Reading a nanobody's mutations against a bacterial CARD domain-containing protein

The target is a bacterial CARD domain-containing protein, shown here in whole or in part: MEQREIELIEQLVGQDSEINALWNQHNEFKKLIDKMEAKSYLSDTETQEVKELKKKKLAGKTKLQALLDKHK

The starting nanobody, numbered sequentially along its chain, is: QVQLVESGGGLVQAGGSLRLSCAASGFTDSISAMAWYRQAPGKEREWVAAIRTSSGNPRYADSVKGRFTISRDNAKNTVYLQMNSLKPEDTAVYYCNVVTRTEDGNLYNYWGQGTQVTVSA

Structure prediction before any mutation:
């Protein structure tokens, strides 16, 4: 997410609870993915979990961007 | 405990002025922005003005631009709304809003109880 988009999100979280929820969810997925990818080794199960988290993160980001476009 | 205390509302004739204040206390996370919203009877709450704490840059809804001025006292965590050239359409409950940001980047909203502004024709 670019800084300009982050600033728009901060302006809109009081106006749209869904934008707020999607932004915080995005941060939580990013945190989990970063923690797992910082490990020196991932099992096959862990590799699949990271792929699933990345899919969820992307889906949430896509929805968030669509909501932001309505306010641009 | 987090607390937002609004003041300055009241009854004023059209063309008049009011200054709203909101004092924020008890916040442990960084305050990212402070804002004013309003809600007229039977309408949805609408954004009026906001100020970012990092830059001090104000922003305004089109309906109030040129008439209202938002400002902040950083030392006191207090935000003000100077409302000039008031119109009956400005009649609403005005709510203070604070947005905090955690170290992880999560955003949280906090709301005051509201202060009534009534503008008579």
């Amino acid at each position: 997410m670019e800084q300009r988009e982050i600033e728009l999100i901060e302006q809109l979280v009081g106006q749209d609870s869904e934008i707020n929820a999607l932004w915080n969810q995005h941060n939580e997925f990013k945190k989990l993915i970063d923690k797992m990818e910082a490990k020196s080794y991932l099992s096959d199960t862990e590799t699949q979990e990271v792929k699933e988290l990345k899919k969820k993160k992307l889906a949430g980001k896509t929805k968030l961007q669509a909501l932001l476009d309505k306010h641009k | 405990q987090v607390q937002l205390v609004e003041s300055g509302g009241g009854l004023v004739q059209a063309g008049g002025s009011l200054r709203l204040s909101c004092a924020a206390s008890g916040f442990t996370d960084s305050i990212s922005a402070m804002a004013w919203y309003r809600q007229a009877p039977g309408k949805e709450r609408e954004w009026v003005a906001a100020i970012r704490t990092s830059s001090g840059n104000p922003r305004y809804a089109d309906s109030v631009k040129g008439r209202f001025t938002i400002s902040r006292d950083n030392a006191k965590n207090t935000v003000y709304l100077q409302m000039n050239s008031l119109k009956p359409e400005d009649t609403a409950v005005y709510y203070c809003n604070v947005v905090t940001r955690t170290e992880d980047g999560n955003l949280y909203n906090y709301w005051g109880q509201g202060t009534q502004v009534t503008v008579s024709a």

All structures and binding effects here are model predictions, and experiments might show something different.

The first variant carries S32A in the binder's CDR1, where serine only grazes target E10. Does this mutation improve predicted affinity?

Result: yes, predicted affinity improves, and S32A enters the template, the design on which later variants build. The binder shifts, bringing its A32 and A33 against target V13, while its Y37 loses packing with target G14 and Q15. Alanine may suit this nonpolar patch better than serine, though the shift makes the cause uncertain.

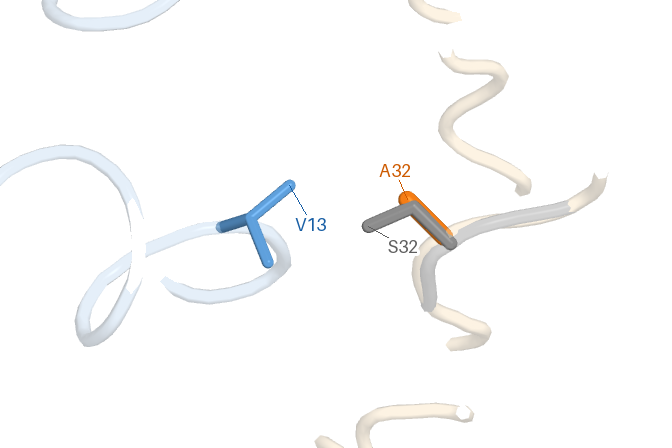
S32A beside target V13, with the old binder laid onto the new pose; old side chains are gray, new ones orange and target residues blue. In every panel, a dashed line is a polar contact in that particular model; the text goes by what most predictions agree on, which may be fewer bonds.

In CDR2, binder A50 rests against target G14. Evaluate A50T: is it a better, worse or equivalent binder?

Result: a better binder by prediction, so A50T joins the template. The pose moves again. T50 meets target Q11, binder A32 settles against target E10, and binder Y37 reaches target G14 and hydrogen bonds to the Q15 backbone. Threonine's extra bulk probably helps seat the binder on the helix.

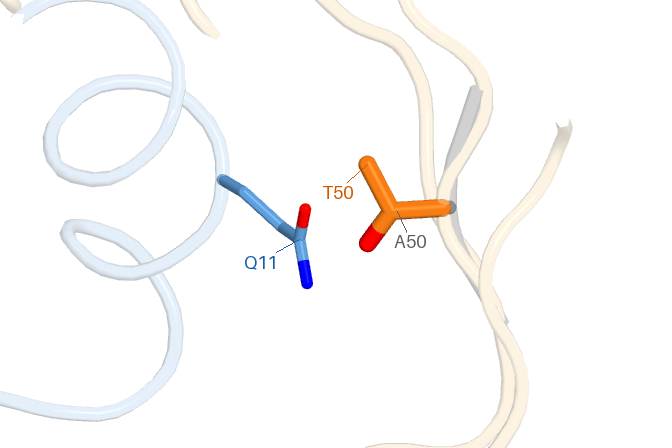
A50T beside target Q11, with the old binder laid onto the new pose.

Binder N106, in CDR3, lies against target N24 and hydrogen bonds to N27 and E28. How does N106I compare with the template?

Result: it falls far short in predicted affinity, and no reliable complex emerges. Isoleucine's side chain cannot form hydrogen bonds, so the likely cost is leaving this polar stretch of the target without a partner.

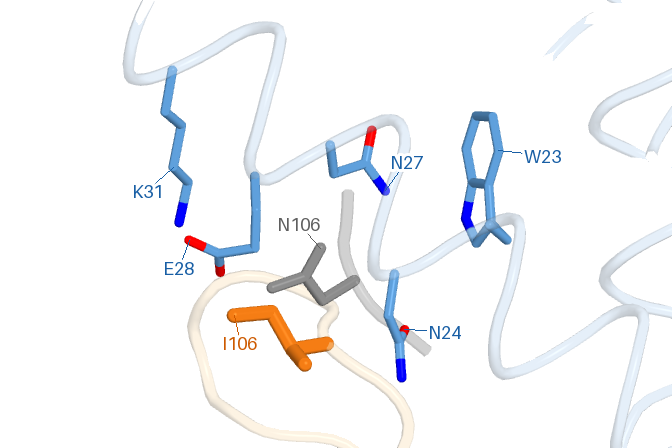
N106I with target W23, N24, N27, E28 and K31.

D104S/G105S/Y108H alters the same loop. Binder D104 forms a salt bridge with target K31, although it sits near the like-charged E28. Binder G105 hydrogen bonds through its backbone to target W23 and N27, and binder Y108 brushes target N24. Does this combination cost any binding?

Result: yes, much predicted binding is lost. S105 keeps the backbone bonds and H108 stays peripheral, but S104 only skims target N27 and K31. The missing salt bridge is the leading suspect, although these mutations are not separated here.

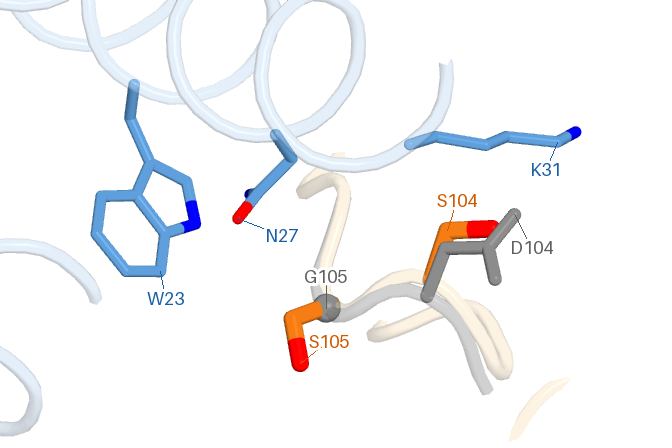
G105S and D104S with target W23, N27 and K31.

The next variant is R52S/R59N/G105A. On the binder's CDR2 side, R52 forms a salt bridge with target E7 and R59 leans on target Q11, while G105 in CDR3 bonds to target W23 and N27. Does this set hurt binding?

Result: no, it is predicted to help, and all three mutations pass into the template. Binder S52 and S55 now hydrogen bond to target E7, binder N59 does so with target Q11, and A105 preserves the backbone bonds. Short polar side chains may fit this helix more closely than long arginines, but no single mutation can take the credit.

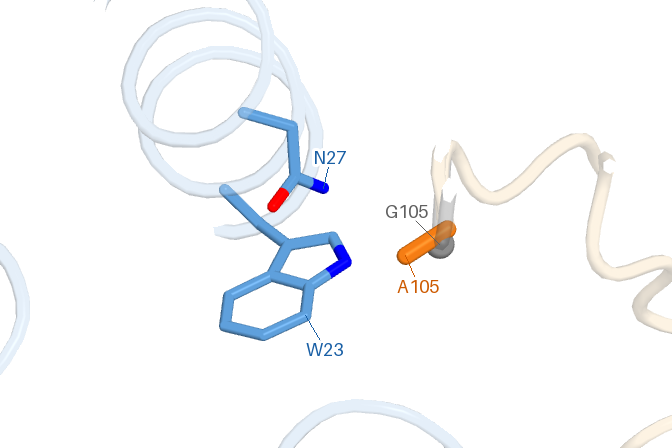
G105A with target W23 and N27.

Binder V99, in CDR3, makes a nonpolar contact with target V13. Would V99F improve affinity?

Result: no, predicted affinity drops sharply. The ring touches target V13 and G14, but binder A32 loses target E10, and binder W47 and T50 lose target Q11. The larger side chain seems to prop the surfaces apart, gaining contact locally at its neighbors' expense.

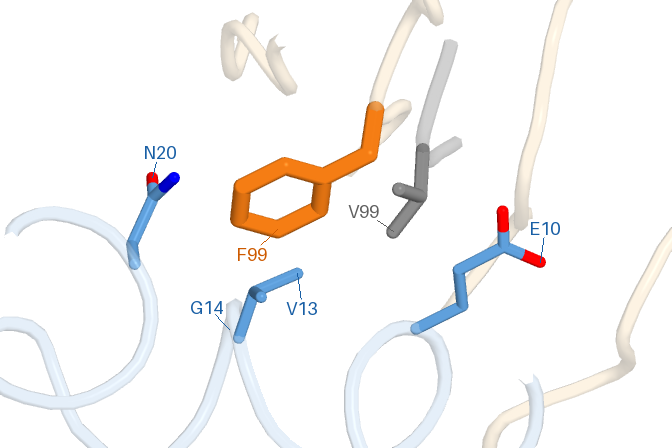
V99F with target E10, V13, G14 and N20.

Binder N57, in CDR2, has only a glancing contact with target E7. Does N57T make a better, worse or equivalent binder?

Result: about equivalent by prediction, and the template keeps asparagine. T57 has no consistent partner, while binder S54 picks up a hydrogen bond to target E7. This position appears to contribute little.

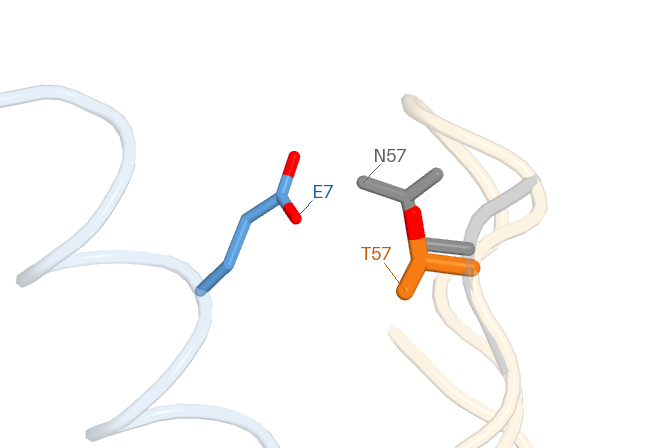
N57T near target E7.

D104T replaces only the binder aspartate that lies against target K31 and pairs with its charge. How does this variant measure up to the template?

Result: its predicted affinity is far lower. T104 makes no lasting contact and the pose shifts, breaking the hydrogen bonds from binder S52 to target E7 and from binder N59 to target Q11. The salt bridge may therefore steady the whole interface, outweighing any repulsion from target E28.

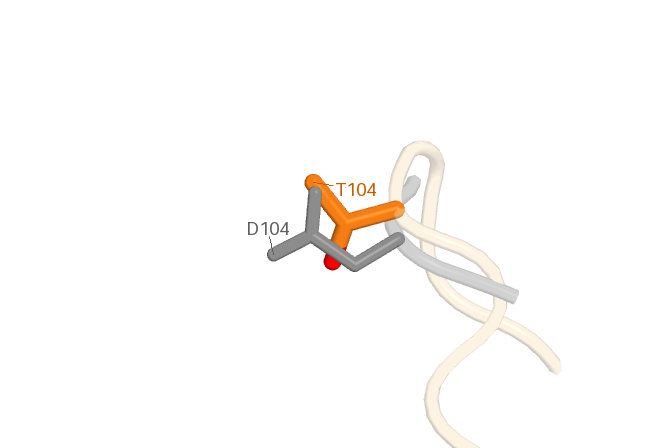
D104T, with the old binder laid onto the new pose and no target residue close enough to draw.

Binder S52 sits against target E7 and hydrogen bonds to it. Does S52Y cost anything in binding?

Result: yes, predicted binding falls steeply, with no dependable pose. Tyrosine still offers a hydroxyl, but at the end of a rigid ring. That ring probably cannot fit a space that accepts a small serine or a flexible arginine.

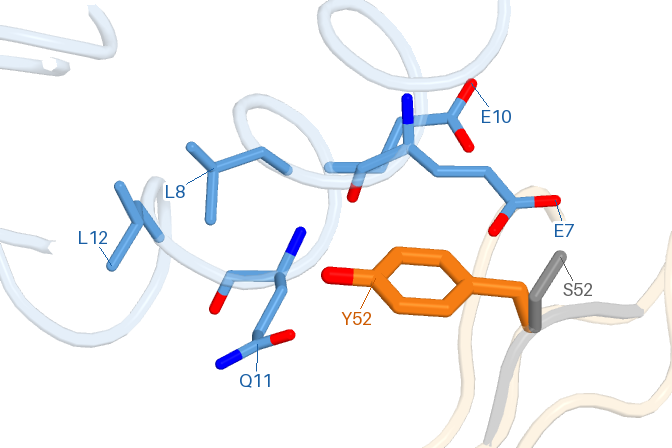
S52Y laid onto the template's pose, with target E7, L8, E10, Q11 and L12.

Binder L107, in CDR3, nestles among target E10, V13 and W23, and its backbone hydrogen bonds to target N20 and N24. Does L107Y hurt binding?

Result: yes, it hurts badly in the prediction. Tyrosine retains those contacts and even reaches target I9, so the contacts do not explain the loss. Possibly the flat, polar-tipped ring fits this largely nonpolar hollow less well than leucine.

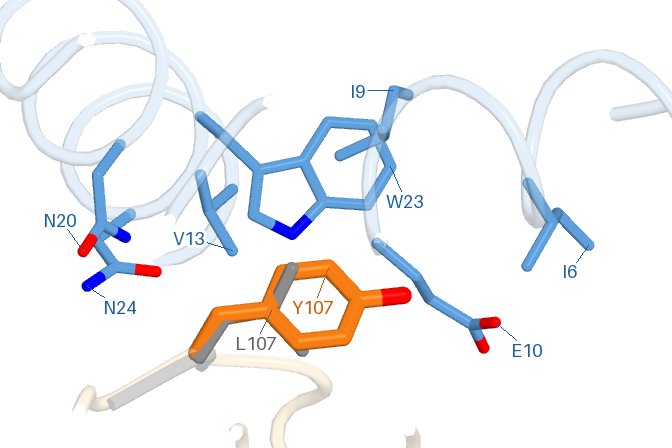
L107Y with target I9, E10, V13, N20, W23 and N24.

V99Y puts a tyrosine in place of the binder valine facing target V13. Does affinity improve?

Result: no, predicted affinity drops a long way. Y99 reaches target V13 and G14, and some contacts form elsewhere, but binder Y37 lets go of target Q15 and binder W47 of target Q11. As with phenylalanine, the ring appears too bulky to let the framework sit close.

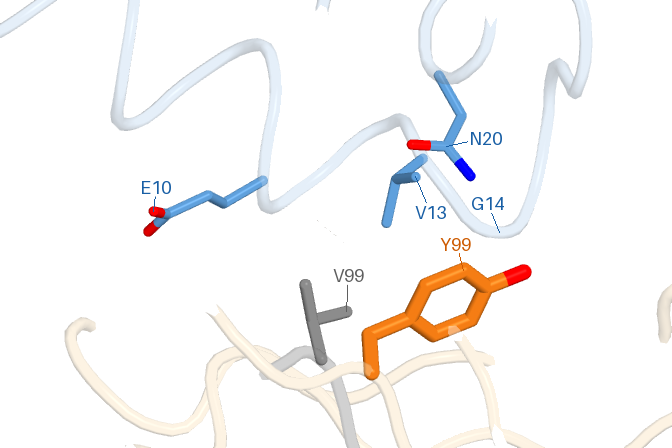
V99Y with target E10, V13, G14 and N20.

Consider S52K/L107T/N109F. Binder S52 bonds to target E7, and binder L107 fills the hollow by target V13 and W23. Binder N109, in CDR3, touches target V13 and hydrogen bonds to N20 and to the backbone of V13 and G14. Is the variant better, worse or equivalent?

Result: a far worse binder by prediction, with no trustworthy placement on the target. Phenylalanine cannot make asparagine's side-chain hydrogen bonds, and threonine offers less nonpolar surface than leucine. Either could matter, as could the lysine, and this variant cannot apportion the blame.

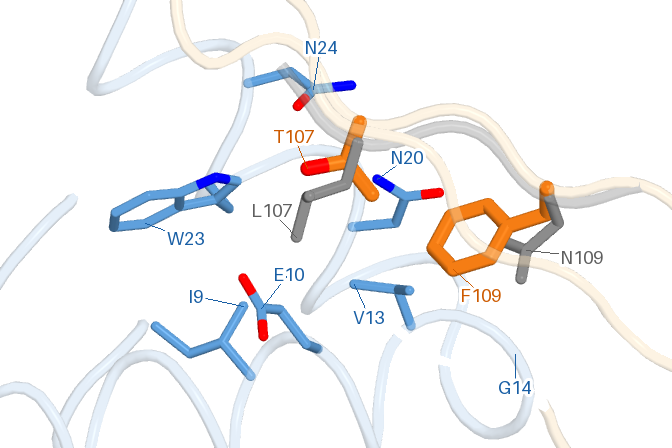
L107T and N109F laid onto the template's pose, with target E10, V13, G14, N20, W23 and N24.

T50A restores the binder's original alanine where threonine now contacts target Q11. How does it compare with the template?

Result: it falls well short, with a large predicted loss. A50 still touches target Q11 and some new packing appears nearby, but binder W47 loses Q11 and binder S52 loses its hydrogen bond to target E7. Together with the earlier gain from A50T, this suggests that threonine helps position its neighbors.

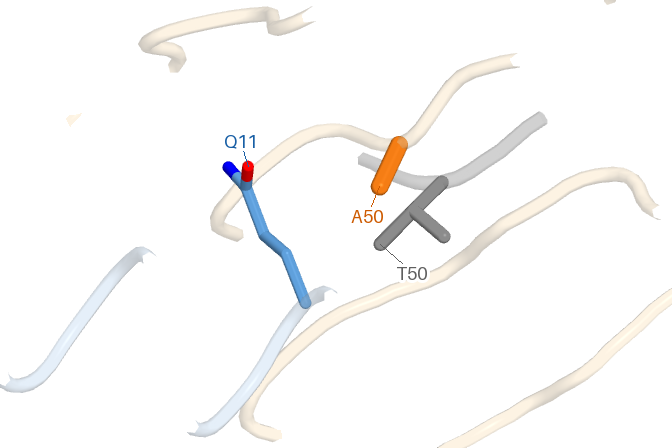
T50A beside target Q11.

D104L places a hydrocarbon side chain where the binder's aspartate pairs with target K31 and lies near E28. Does it cost any binding?

Result: yes, the predicted cost is large, and no convincing complex forms. Leucine resembles aspartate in its branching but has no charge to offer the lysine. As with D104T, the salt bridge seems to be what is missing.

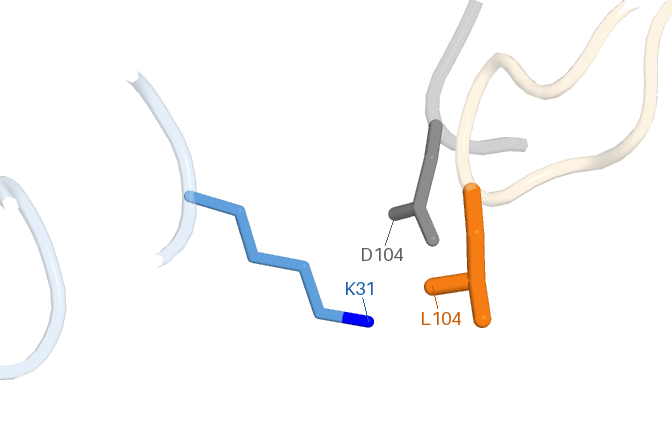
D104L laid onto the template's pose, near target K31.

L107T now comes alone, replacing the binder leucine that contacts target E10, V13 and W23. Does it hurt binding?

Result: yes, it is predicted to hurt severely, leaving the pose unresolved. This mutation alone could thus account for the outcome of S52K/L107T/N109F. Threonine is probably too short and polar for the hollow, and since tyrosine also fares poorly, both shape and nonpolar character seem to count.

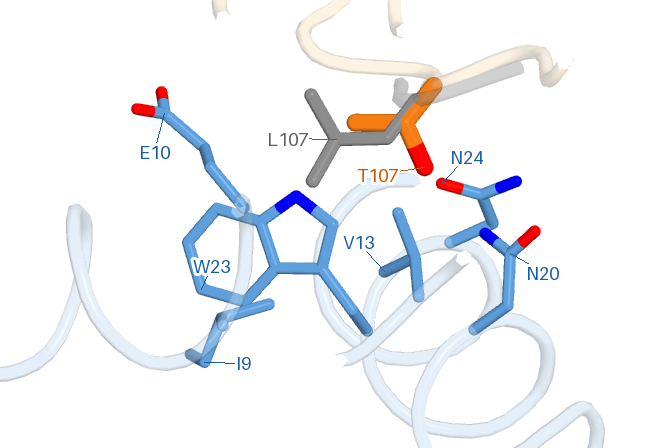
L107T laid onto the template's pose, with target I9, E10, V13, N20, W23 and N24.

In the template, binder T50 contacts target Q11, binder S55 hydrogen bonds to target E7, and binder R101 in CDR3 forms a salt bridge with target E10. Does T50E/S55N/R101L improve affinity?

Result: no, predicted affinity plunges, and the binder docks differently. E50 now bonds to target S17 and N20, L101 lies against target A21, L22 and Q25, and N55 has no steady partner. Adding a negative charge and removing a positive one plausibly disfavors the acidic patch at target E7 and E10, though the individual effects are unknown.

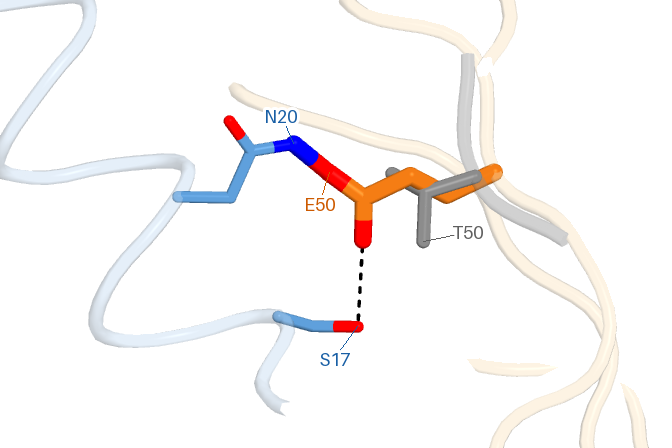
T50E with target S17 and N20, the old binder laid onto the new pose.

Take A32S/D104G/N106Q. Binder A32 rests on target E10, binder D104 pairs with target K31, and binder N106 hydrogen bonds to target N27 and E28. Is this a better, worse or equivalent binder?

Result: a worse binder by prediction. S32 gains a hydrogen bond to target E10, but G104 merely grazes target N27, and Q106 bonds to the target N24 backbone instead of N27 and E28. Binder S52 and N59 also lose their hydrogen bonds. Each mutation alters a position that appears sensitive, so none can be singled out.

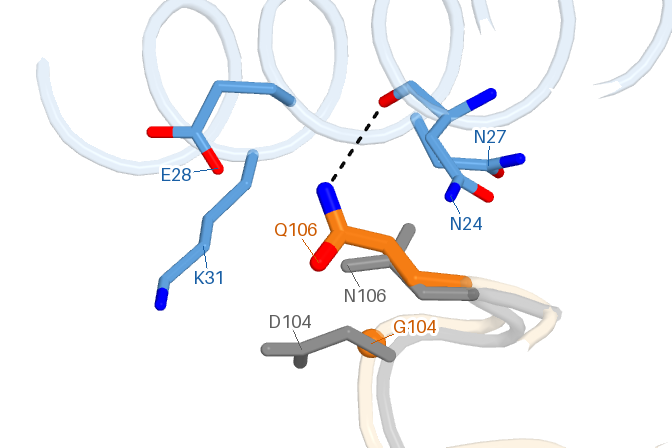
N106Q and D104G with target N24, N27, E28 and K31.

The best design overall carries S32A/A50T/R52S/R59N/G105A. It is predicted to bind far better than the starting nanobody, with a confidently modelled interface, and its sequence is: QVQLVESGGGLVQAGGSLRLSCAASGFTDSIAAMAWYRQAPGKEREWVATISTSSGNPNYADSVKGRFTISRDNAKNTVYLQMNSLKPEDTAVYYCNVVTRTEDANLYNYWGQGTQVTVSA

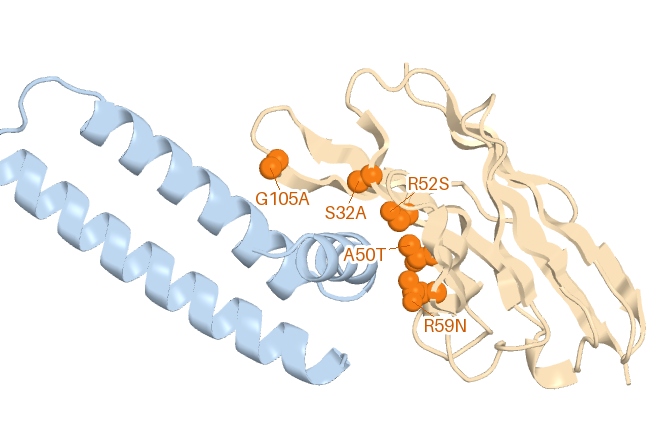
The final complex, with the target pale blue, the binder pale orange and side chains that differ from the start as orange spheres.

Against this helical surface, the predictions favor a CDR3 with leucine at 107 for the hollow by target V13 and W23, aspartate at 104 for target K31, asparagine at 106 for target N27 and E28, and a compact valine at 99 for target V13. The best design also retains binder R101 against target E10, N109 along target V13, G14 and N20, and framework Y37, W47 and W111 around target G14 and Q15, though none of these is tested alone.

Along target E7, E10 and Q11, the predictions favor modest side chains on the binder: alanine at 32, threonine at 50, and serine at 52 with asparagine at 59, a pair supported only in combination with alanine at 105. They argue against aromatic rings at binder positions 52, 99 and 107, against shrinking 50 or 107, and against giving up the charge at 104 or the hydrogen bonds at 106.